Side-chain swaps in a minibinder for a tRNA-specific adenosine deaminase

The target is the tRNA-specific adenosine deaminase of a Gammaproteobacteria bacterium.

Target sequence: MKDDLYFMQEALLQAEIAQDQGEIPVGAVLTFNNEIVSRAHNTSIRSGDPSAHAEVNVIRDAAKKLNNYRLKGTSLYVTLEPCIMCCGLLIHSRIENLIFSAKDPKSGAVESKLRLLDSDFINHKVKYCQGPLVHETSEILSNFFRKKRL

Starting binder, the first template: GMTAEEYLEEYSMEDLVMMLLYYLQEKEKEPNEDNIKEFLMKEGVSEKEAEKLARIALREVAAELA

Here is the predicted structure of the unmutated complex.
């Protein structure tokens, strides 16, 4: 049976692809019935699109594949804590579970700067926890900023 | 060793702060002068210059964590 470690390793693979392309190394996979429906990574730099986060890309692709903009019963694995924009998207898309790895102390809206998913006014509650591979997902982000020197 | 000024010609303070935020998380280290100084010395900054830059960088890191 595939577990949280397996799915976060797949998300980290996407982050590594982003790194190789000079993008912010954030990766995501979306699962349904313990199978990966979609994989994506951040593409904001190359696309010139400030909204092209790993979460946005993976959700858009999954919605097309499942022919439904409501992604009920799905789990999102992402290498970095979602920002305020992506938390809104998780709610609108009806994602059931969020598993994130590295915390984002600057922009994280799940538990670092805000607790947006816990807001009283929302009609869909995303369950969430911190997942595995925090060392690896933090390291790839630190290295990204270090390598910008070149 | 490299001076603080030489280091900041290659990395903006903003980029240094981002490196530190994720580095400290990776290493499970507290945001303090000693840990930041250690990072900067590994980056090639001389000990005296790393101590100076670490004090400045800590203020920025603390501001992001507040």
């Amino acid at each position: 049976m595939k577990d949280d470690l397996y799915f976060m390793q797949e998300a980290l693979l996407q982050a590594e692809i982003a790194q190789d392309q000079g993008e912010i190394p954030v990766g995501a996979v979306l699962t349904f019935n313990n199978e990966i429906v979609s994989r994506a990574h951040n593409t904001s730099i190359r696309s010139g699109d400030p909204s092209a986060h790993a979460e946005v890309n993976v959700i858009r692709d999954a919605a097309k594949k499942l022919n439904n903009y409501r992604l009920k019963g799905t789990s999102l694995y992402v290498t970095l804590e979602p920002c305020i924009m992506c938390c809104g998207l998780l709610i609108h898309s009806r994602i059931e579970n969020l598993i994130f790895s590295a915390k984002d102390p600057k922009s994280g809206a799940v538990e670092s700067k805000l607790r947006l998913l816990d807001s009283d006014f929302i009609n869909h509650k995303v369950k969430y926890c911190q997942g595995p591979l925090v060392h690896e997902t933090s390291e790839i982000l630190s290295n990204f900023f270090r390598k910008k020197r070149l | 060793g490299m001076t603080a000024e030489e280091y900041l010609e290659e990395y903006s303070m903003e980029d240094l702060v981002m490196m530190l935020l994720y580095y400290l998380q990776e290493k499970e280290k507290e945001p303090n002068e000693d840990n930041i100084k250690e990072f900067l010395m590994k980056e090639g900054v001389s000990e005296k210059e790393a101590e100076k830059l670490a004090r400045i960088a800590l203020r920025e890191v603390a501001a992001e964590l507040a």

Every structure and every effect on binding described here comes from computational prediction, not from measurement.

1. E26L + E43D is predicted to weaken binding. In the template, binder Glu26 lies against target His135, Ser138 and Glu139, while binder Glu43 forms a salt bridge with target Arg146. Leucine removes an acid and aspartate shortens the reach to the arginine, but the mutant cannot be placed reliably, so neither swap can be singled out.

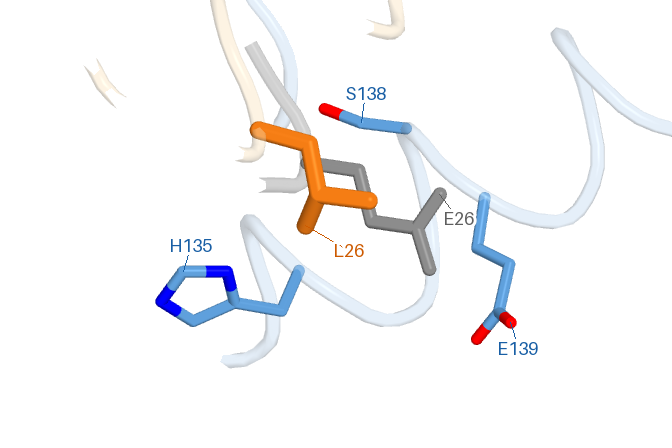
E26L beside target His135, Ser138 and Glu139, with the old side chain gray, the new one orange and target residues blue. In every panel, a dashed line is a polar contact in that particular model; the text follows the consensus of the predictions, so the two can differ.

2. L21A + E43W is also predicted to impair binding. Binder Leu21 rests on target Pro105, and alanine offers that ring much less nonpolar surface. Tryptophan at 43 cannot pair with the charge of target Arg146. Either loss could matter, though the mutant's pose is too uncertain to tell.

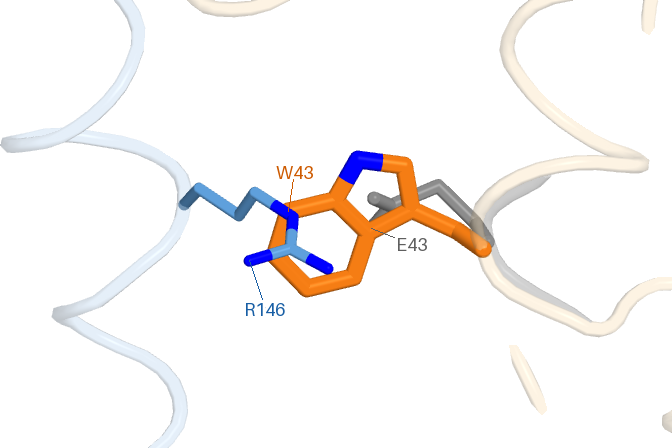
E43W, superposed on the template's pose, with target Arg146.

3. With Y22D + A66Y, predicted binding weakens. Binder Tyr22 sits among target Leu80, Pro105, Leu141, Ser142 and Phe145 and hydrogen-bonds to Asp104, whereas binder Ala66 only grazes target Lys113. No dependable pose emerges. I suspect the aspartate, which would put a charge in a largely greasy pocket near another acid, but the swaps are not separated.

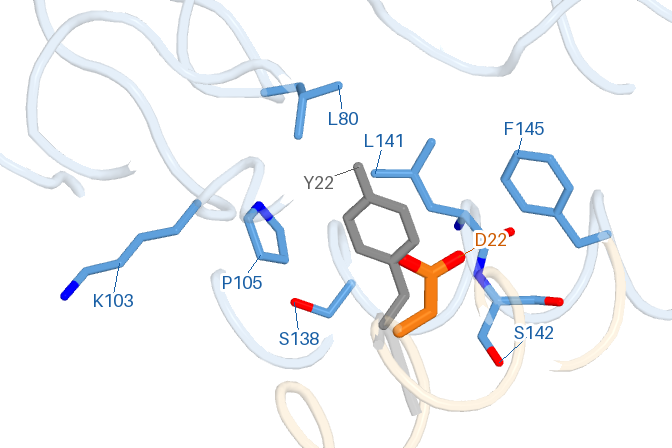
Y22D, overlaid on the template's pose, with target residues including Leu80, Pro105, Leu141 and Phe145.

4. E26A is predicted to strengthen binding. Binder Glu26 holds its carboxylate close to that of target Glu139. Alanine still touches target His135, Ser138 and Glu139, and gains a backbone hydrogen bond to His135. Relief of charge repulsion and a closer fit of the helices probably outweigh the loss of binder Asp15's salt bridge to target Lys148 and of binder Tyr11's contact with target Arg149. This mutant becomes the template.

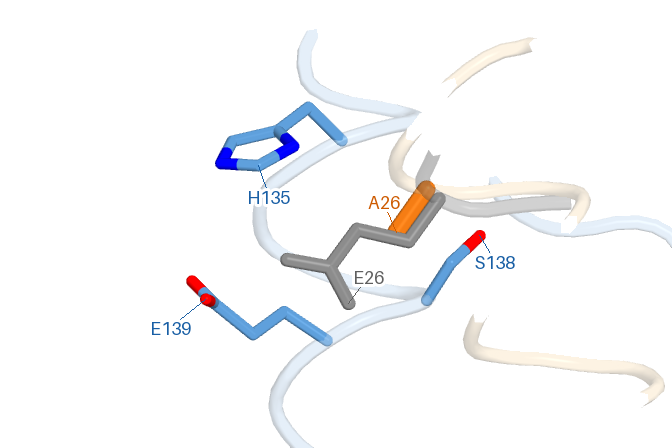
E26A with target His135, Ser138 and Glu139.

5. Y22W + L65P is predicted to impair binding. Tryptophan occupies much the same pocket as binder Tyr22, but trades the hydrogen bond to target Asp104 for one to the Lys103 backbone, and contact with Pro105 for Ser138. Binder residue 65, now proline, also leaves target Pro105 and meets Lys113, to which binder Glu64 loses its backbone hydrogen bond. Uncovering Pro105 may be the cost, and both swaps contribute to that.

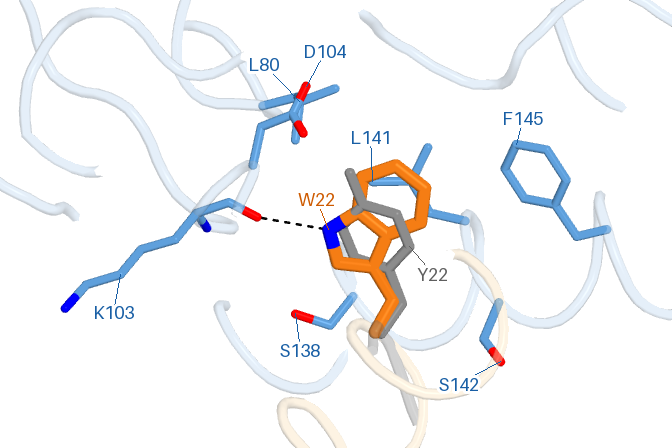
Y22W among target Leu80, Lys103, Asp104, Ser138, Leu141, Ser142 and Phe145.

6. Y22T + A26L is predicted to weaken binding severely. Threonine is too short to fill the pocket of binder Tyr22, and leucine adds bulk where binder Ala26 lies close against target His135, Ser138 and Glu139. Both are plausible liabilities, but there is no trustworthy pose to check them against.

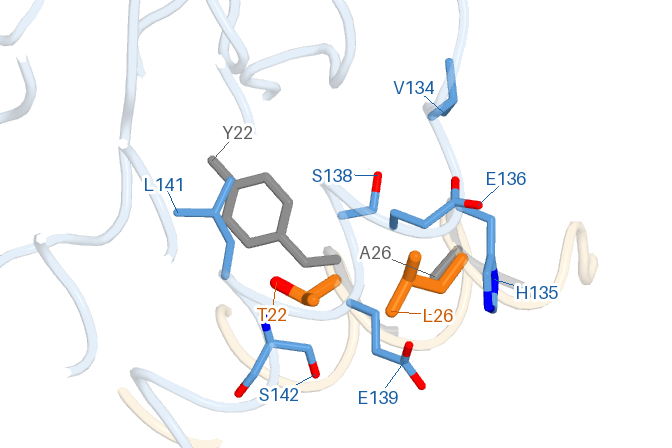
Y22T + A26L, superposed on the template's pose, with target residues including His135, Ser138, Glu139 and Leu141.

7. For M18W + A66V, the prediction is much weaker binding. Tryptophan touches target Lys106 and Phe145 just as binder Met18 does, and valine at 66 stays at the fringe of target Lys113. The contacts do not explain the drop. Possibly a rigid indole fits less well than flexible methionine.

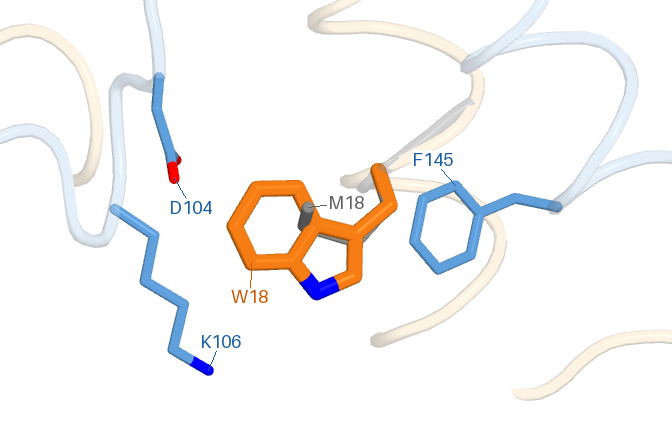
M18W with target Asp104, Lys106 and Phe145.

8. E10Q + E64V is predicted to improve binding. Binder Glu10 has no stable partner in the template, while glutamine there makes a main-chain hydrogen bond with target Leu150. Valine at 64 gives up a salt bridge to target Lys106 but lies against Pro105 and Lys106, nonpolar surface that should suit it, and keeps the backbone hydrogen bond to Lys113. Binder Tyr11 regains target Arg149, and binder Leu65 leaves Pro105. Either swap could be responsible, and both enter the template.

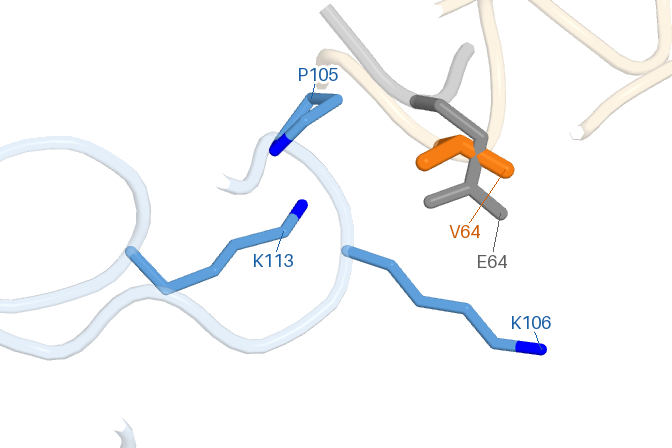
E64V with target Pro105, Lys106 and Lys113.

9. Q25L + V64M is predicted to impair binding heavily. Binder Gln25 reaches target Ala102, Lys103, Val134 and Ser138, and hydrogen-bonds to the Lys103 backbone. Leucine, with no amide, retains only Ser138. Methionine at 64 keeps target Lys106 and Lys113 but loses Pro105. The damage looks greater at 25, although this pair cannot establish that.

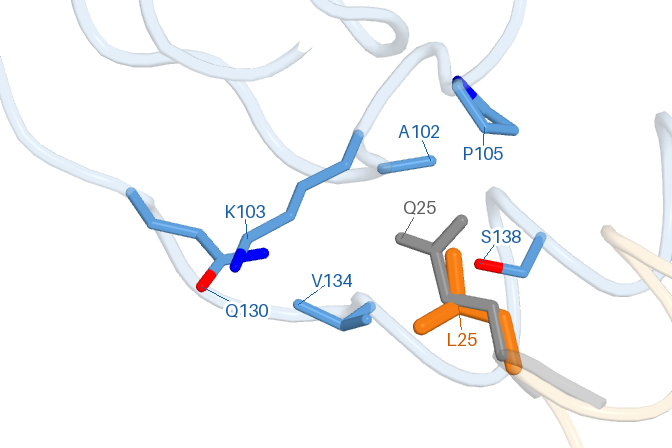
Q25L with target Ala102, Lys103, Pro105, Gln130, Val134 and Ser138.

10. L21K + Y23F brings a large predicted weakening of binding. Lysine replaces the nonpolar cover that binder Leu21 gives target Pro105, and may bring a positive charge near Lys106. Binder Tyr23, which only brushes target Ser142, loses its hydroxyl. Lysine seems the likelier cause, but the mutant's placement is uncertain.

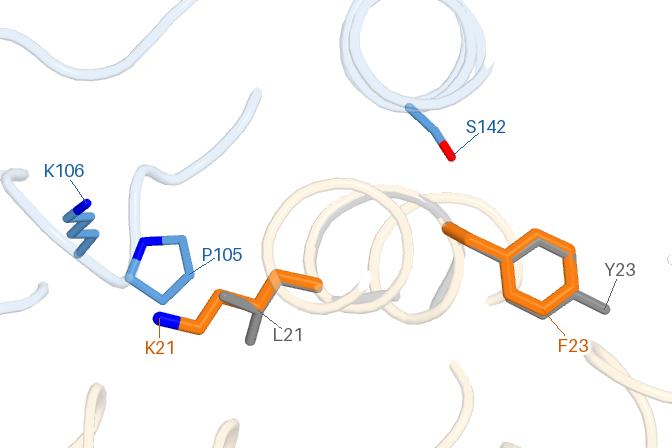
L21K + Y23F with target Pro105, Lys106 and Ser142.

11. Y23H + A66Q is predicted to strengthen binding. Histidine at binder position 23 skims target Ser142 as tyrosine does, and glutamine at 66 keeps the backbone hydrogen bond to target Lys113 that alanine makes in this template. The unchanged contacts leave the gain unexplained. Both swaps are carried forward.

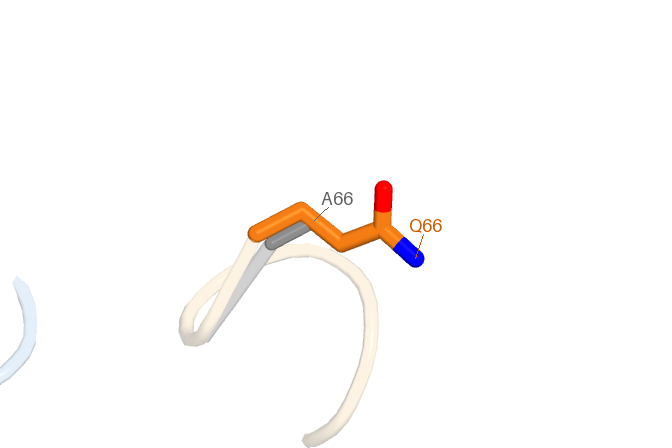
A66Q, with no target residue near enough to be drawn.

12. On its own, E14Y is predicted to weaken binding. Binder Glu14 forms a salt bridge with target Lys106, and tyrosine replaces it with a hydrogen bond, which suggests that the negative charge matters here. Binder Gln10 also loses its bond to target Leu150, and binder Tyr11 its contact with target Arg149.

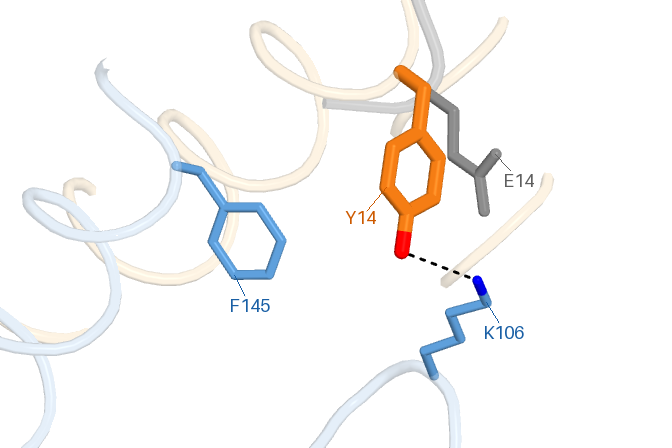
E14Y with target Lys106 and Phe145.

13. M19A leaves predicted binding essentially unchanged. Alanine preserves binder Met19's backbone hydrogen bond to target Ser142 and its contacts with Phe145 and Arg146, so the long side chain seems dispensable. Binder Gln10 shifts its hydrogen bond from target Leu150 to Arg149, and binder Lys27 meets target His135. The template keeps methionine.

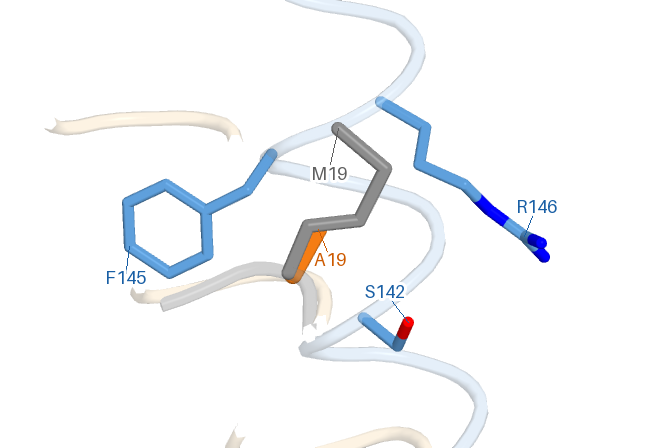
M19A with target Ser142, Phe145 and Arg146.

14. L8M + M19T is predicted to improve binding. Threonine at binder position 19 keeps the bond to target Ser142, lets go of Phe145 and adds a hydrogen bond to the Arg146 backbone, a natural role for a short hydroxyl side chain. Binder Leu8 hardly reaches target Leu150, and methionine there has no lasting contact. Nearby, binder Tyr7 engages target Arg149 and binder Glu43 settles against Arg146, while binder Tyr11 releases Arg146 and Gln10 releases Leu150. The threonine bond is an attractive explanation, but L8M may contribute to the rearrangement. The pair joins the template.

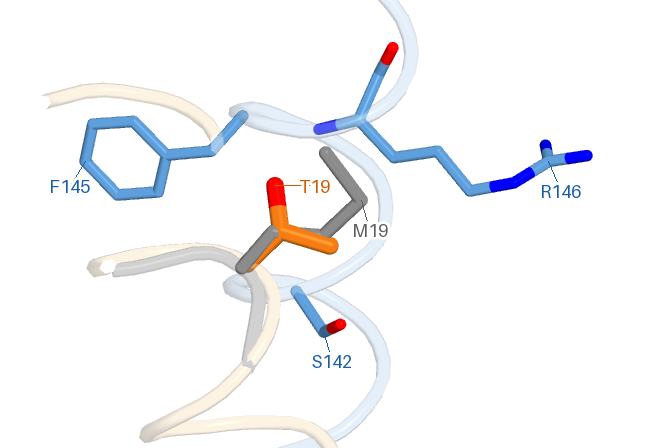
M19T with target Ser142, Phe145 and Arg146.

15. E14Y + T19Y is predicted to impair binding sharply. Binder residue 14 again loses its salt bridge to target Lys106. Tyrosine at 19 spreads over target Ser142, Phe145 and Arg146 but lacks threonine's bond to the Arg146 backbone. Binder Tyr7 leaves target Arg149 and binder Glu43 sits less closely on Arg146, although Tyr11 and Leu65 recover contacts. The drop exceeds that of E14Y alone, hinting that a ring at 19 adds to it, but the templates differ.

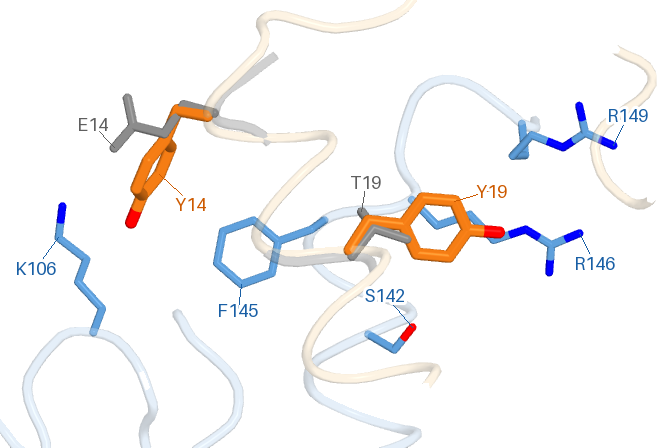
E14Y + T19Y with target Lys106, Ser142, Phe145, Arg146 and Arg149.

16. Y22W + A26Y is predicted to make binding far weaker. Tryptophan at binder position 22 again forfeits target Pro105 and the hydrogen bond to Asp104. Tyrosine at 26 extends to target Ser142 but loses alanine's backbone bond to His135. Binder Tyr11 and Leu65 pick up contacts, while binder Gln25 loses target Val134 and Tyr7 loses Arg149. The larger rings may keep the helix from seating properly.

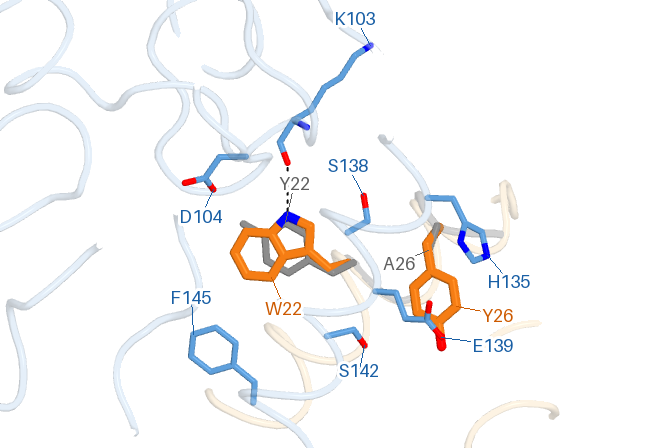
Y22W + A26Y with target residues including Asp104, His135, Ser138, Glu139 and Phe145.

17. With L21F + E43D, binding is predicted to weaken greatly. Phenylalanine still meets target Pro105, as binder Leu21 does. Aspartate at 43 forms salt bridges with target Arg146 and Arg149 but loses glutamate's close packing against Arg146. Binder Tyr22 also loses its bond to target Asp104, and Tyr7 its hold on Arg149. The added charge pairing apparently fails to compensate, and the swaps cannot be told apart.

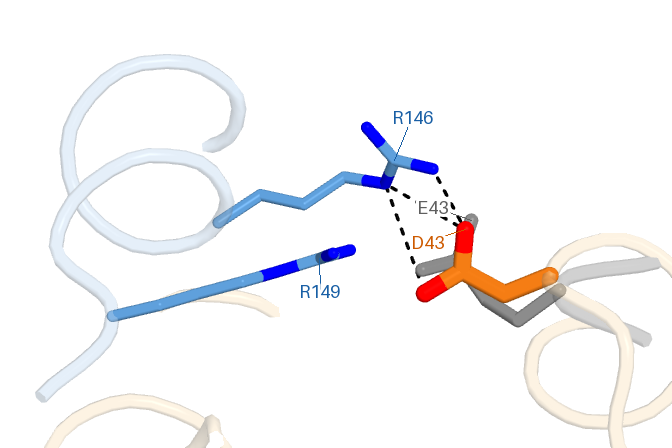
E43D with target Arg146 and Arg149.

18. Q10R + D15S is predicted to impair binding. Binder Gln10 is only marginally in contact here, and arginine gains a backbone hydrogen bond to target Arg149. Serine at 15 gives up aspartate's salt bridge to target Lys148 and touches Arg149 instead, from which binder Tyr7 withdraws. Both swaps make the binder more positive opposite a basic stretch, which may account for the result.

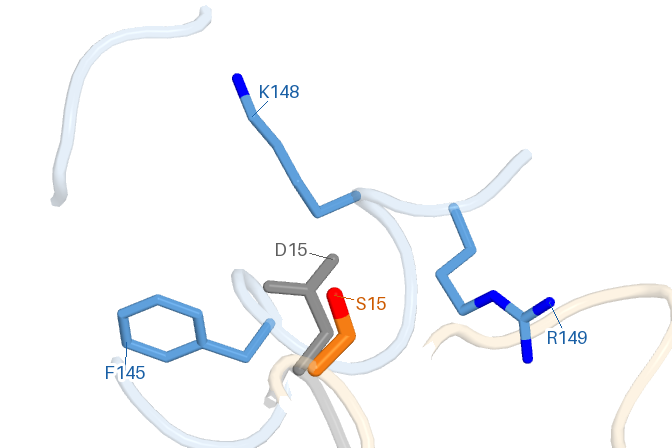
D15S with target Phe145, Lys148 and Arg149.

19. Q25V alone is predicted to weaken binding substantially. In this template, binder Gln25 hydrogen-bonds to target Ser138 and the Lys103 backbone, and also touches Ala102 and Val134. Valine, like leucine earlier, merely contacts Ser138. Binder Tyr11 regains target Arg146, and Tyr7 loses its bond to Arg149. This site seems to need glutamine's reach and polar tip.

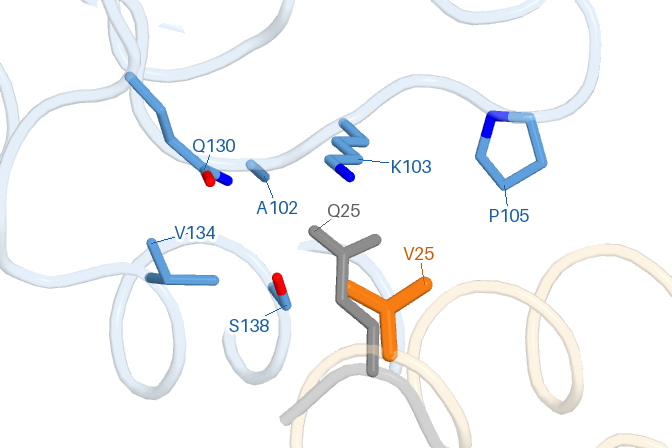
Q25V with target Ala102, Lys103, Pro105, Gln130, Val134 and Ser138.

The best design is mutant 14, which carries L8M + E10Q + M19T + Y23H + E26A + E64V + A66Q. It has a confidently modelled interface and is predicted to bind far more strongly than the start.

Final sequence: GMTAEEYMEQYSMEDLVMTLLYHLQAKEKEPNEDNIKEFLMKEGVSEKEAEKLARIALREVAAVLQ

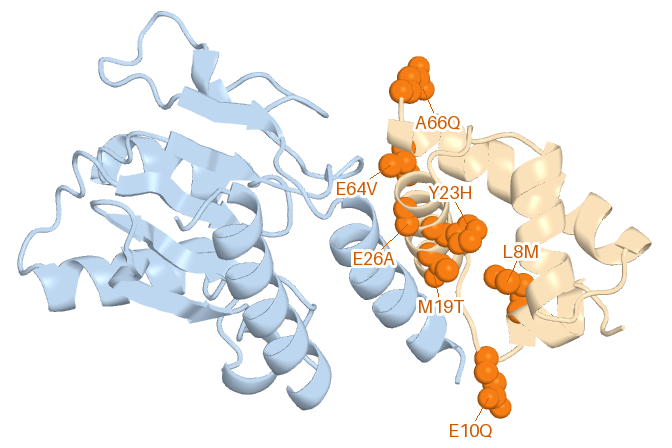
The final complex, with the target pale blue, the binder pale orange and the side chains that differ from the start as orange spheres.

The predictions favor a binder whose second helix carries most of the interface. They want glutamine at 25 to reach the target's Lys103 backbone and Ser138, alanine at 26 facing target His135 and Glu139, and an acid at 14 for target Lys106. Single swaps support these choices. Position 19 tolerates alanine, and the best design has threonine there, bonded to the target's Arg146 backbone.

On the less direct evidence of paired swaps, the predictions favor binder Tyr22 in the pocket around target Leu80, Leu141 and Phe145, with its bond to Asp104. They also favor Met18, Leu21 and Val64 over the target's Pro105 and Lys106, and Asp15 and Glu43 opposite its Lys148 and Arg146. At the edge, binder Tyr7 and Tyr11 lie against target Arg149.

They disfavor an acid at binder position 26, aliphatic replacements for Gln25, and removing the acids at 14, 15 and 43. Every mutant that introduces a large aromatic ring at 14, 18, 19, 21, 22 or 26 is also predicted to bind more weakly, so extra bulk along this helix looks like a poor route to affinity.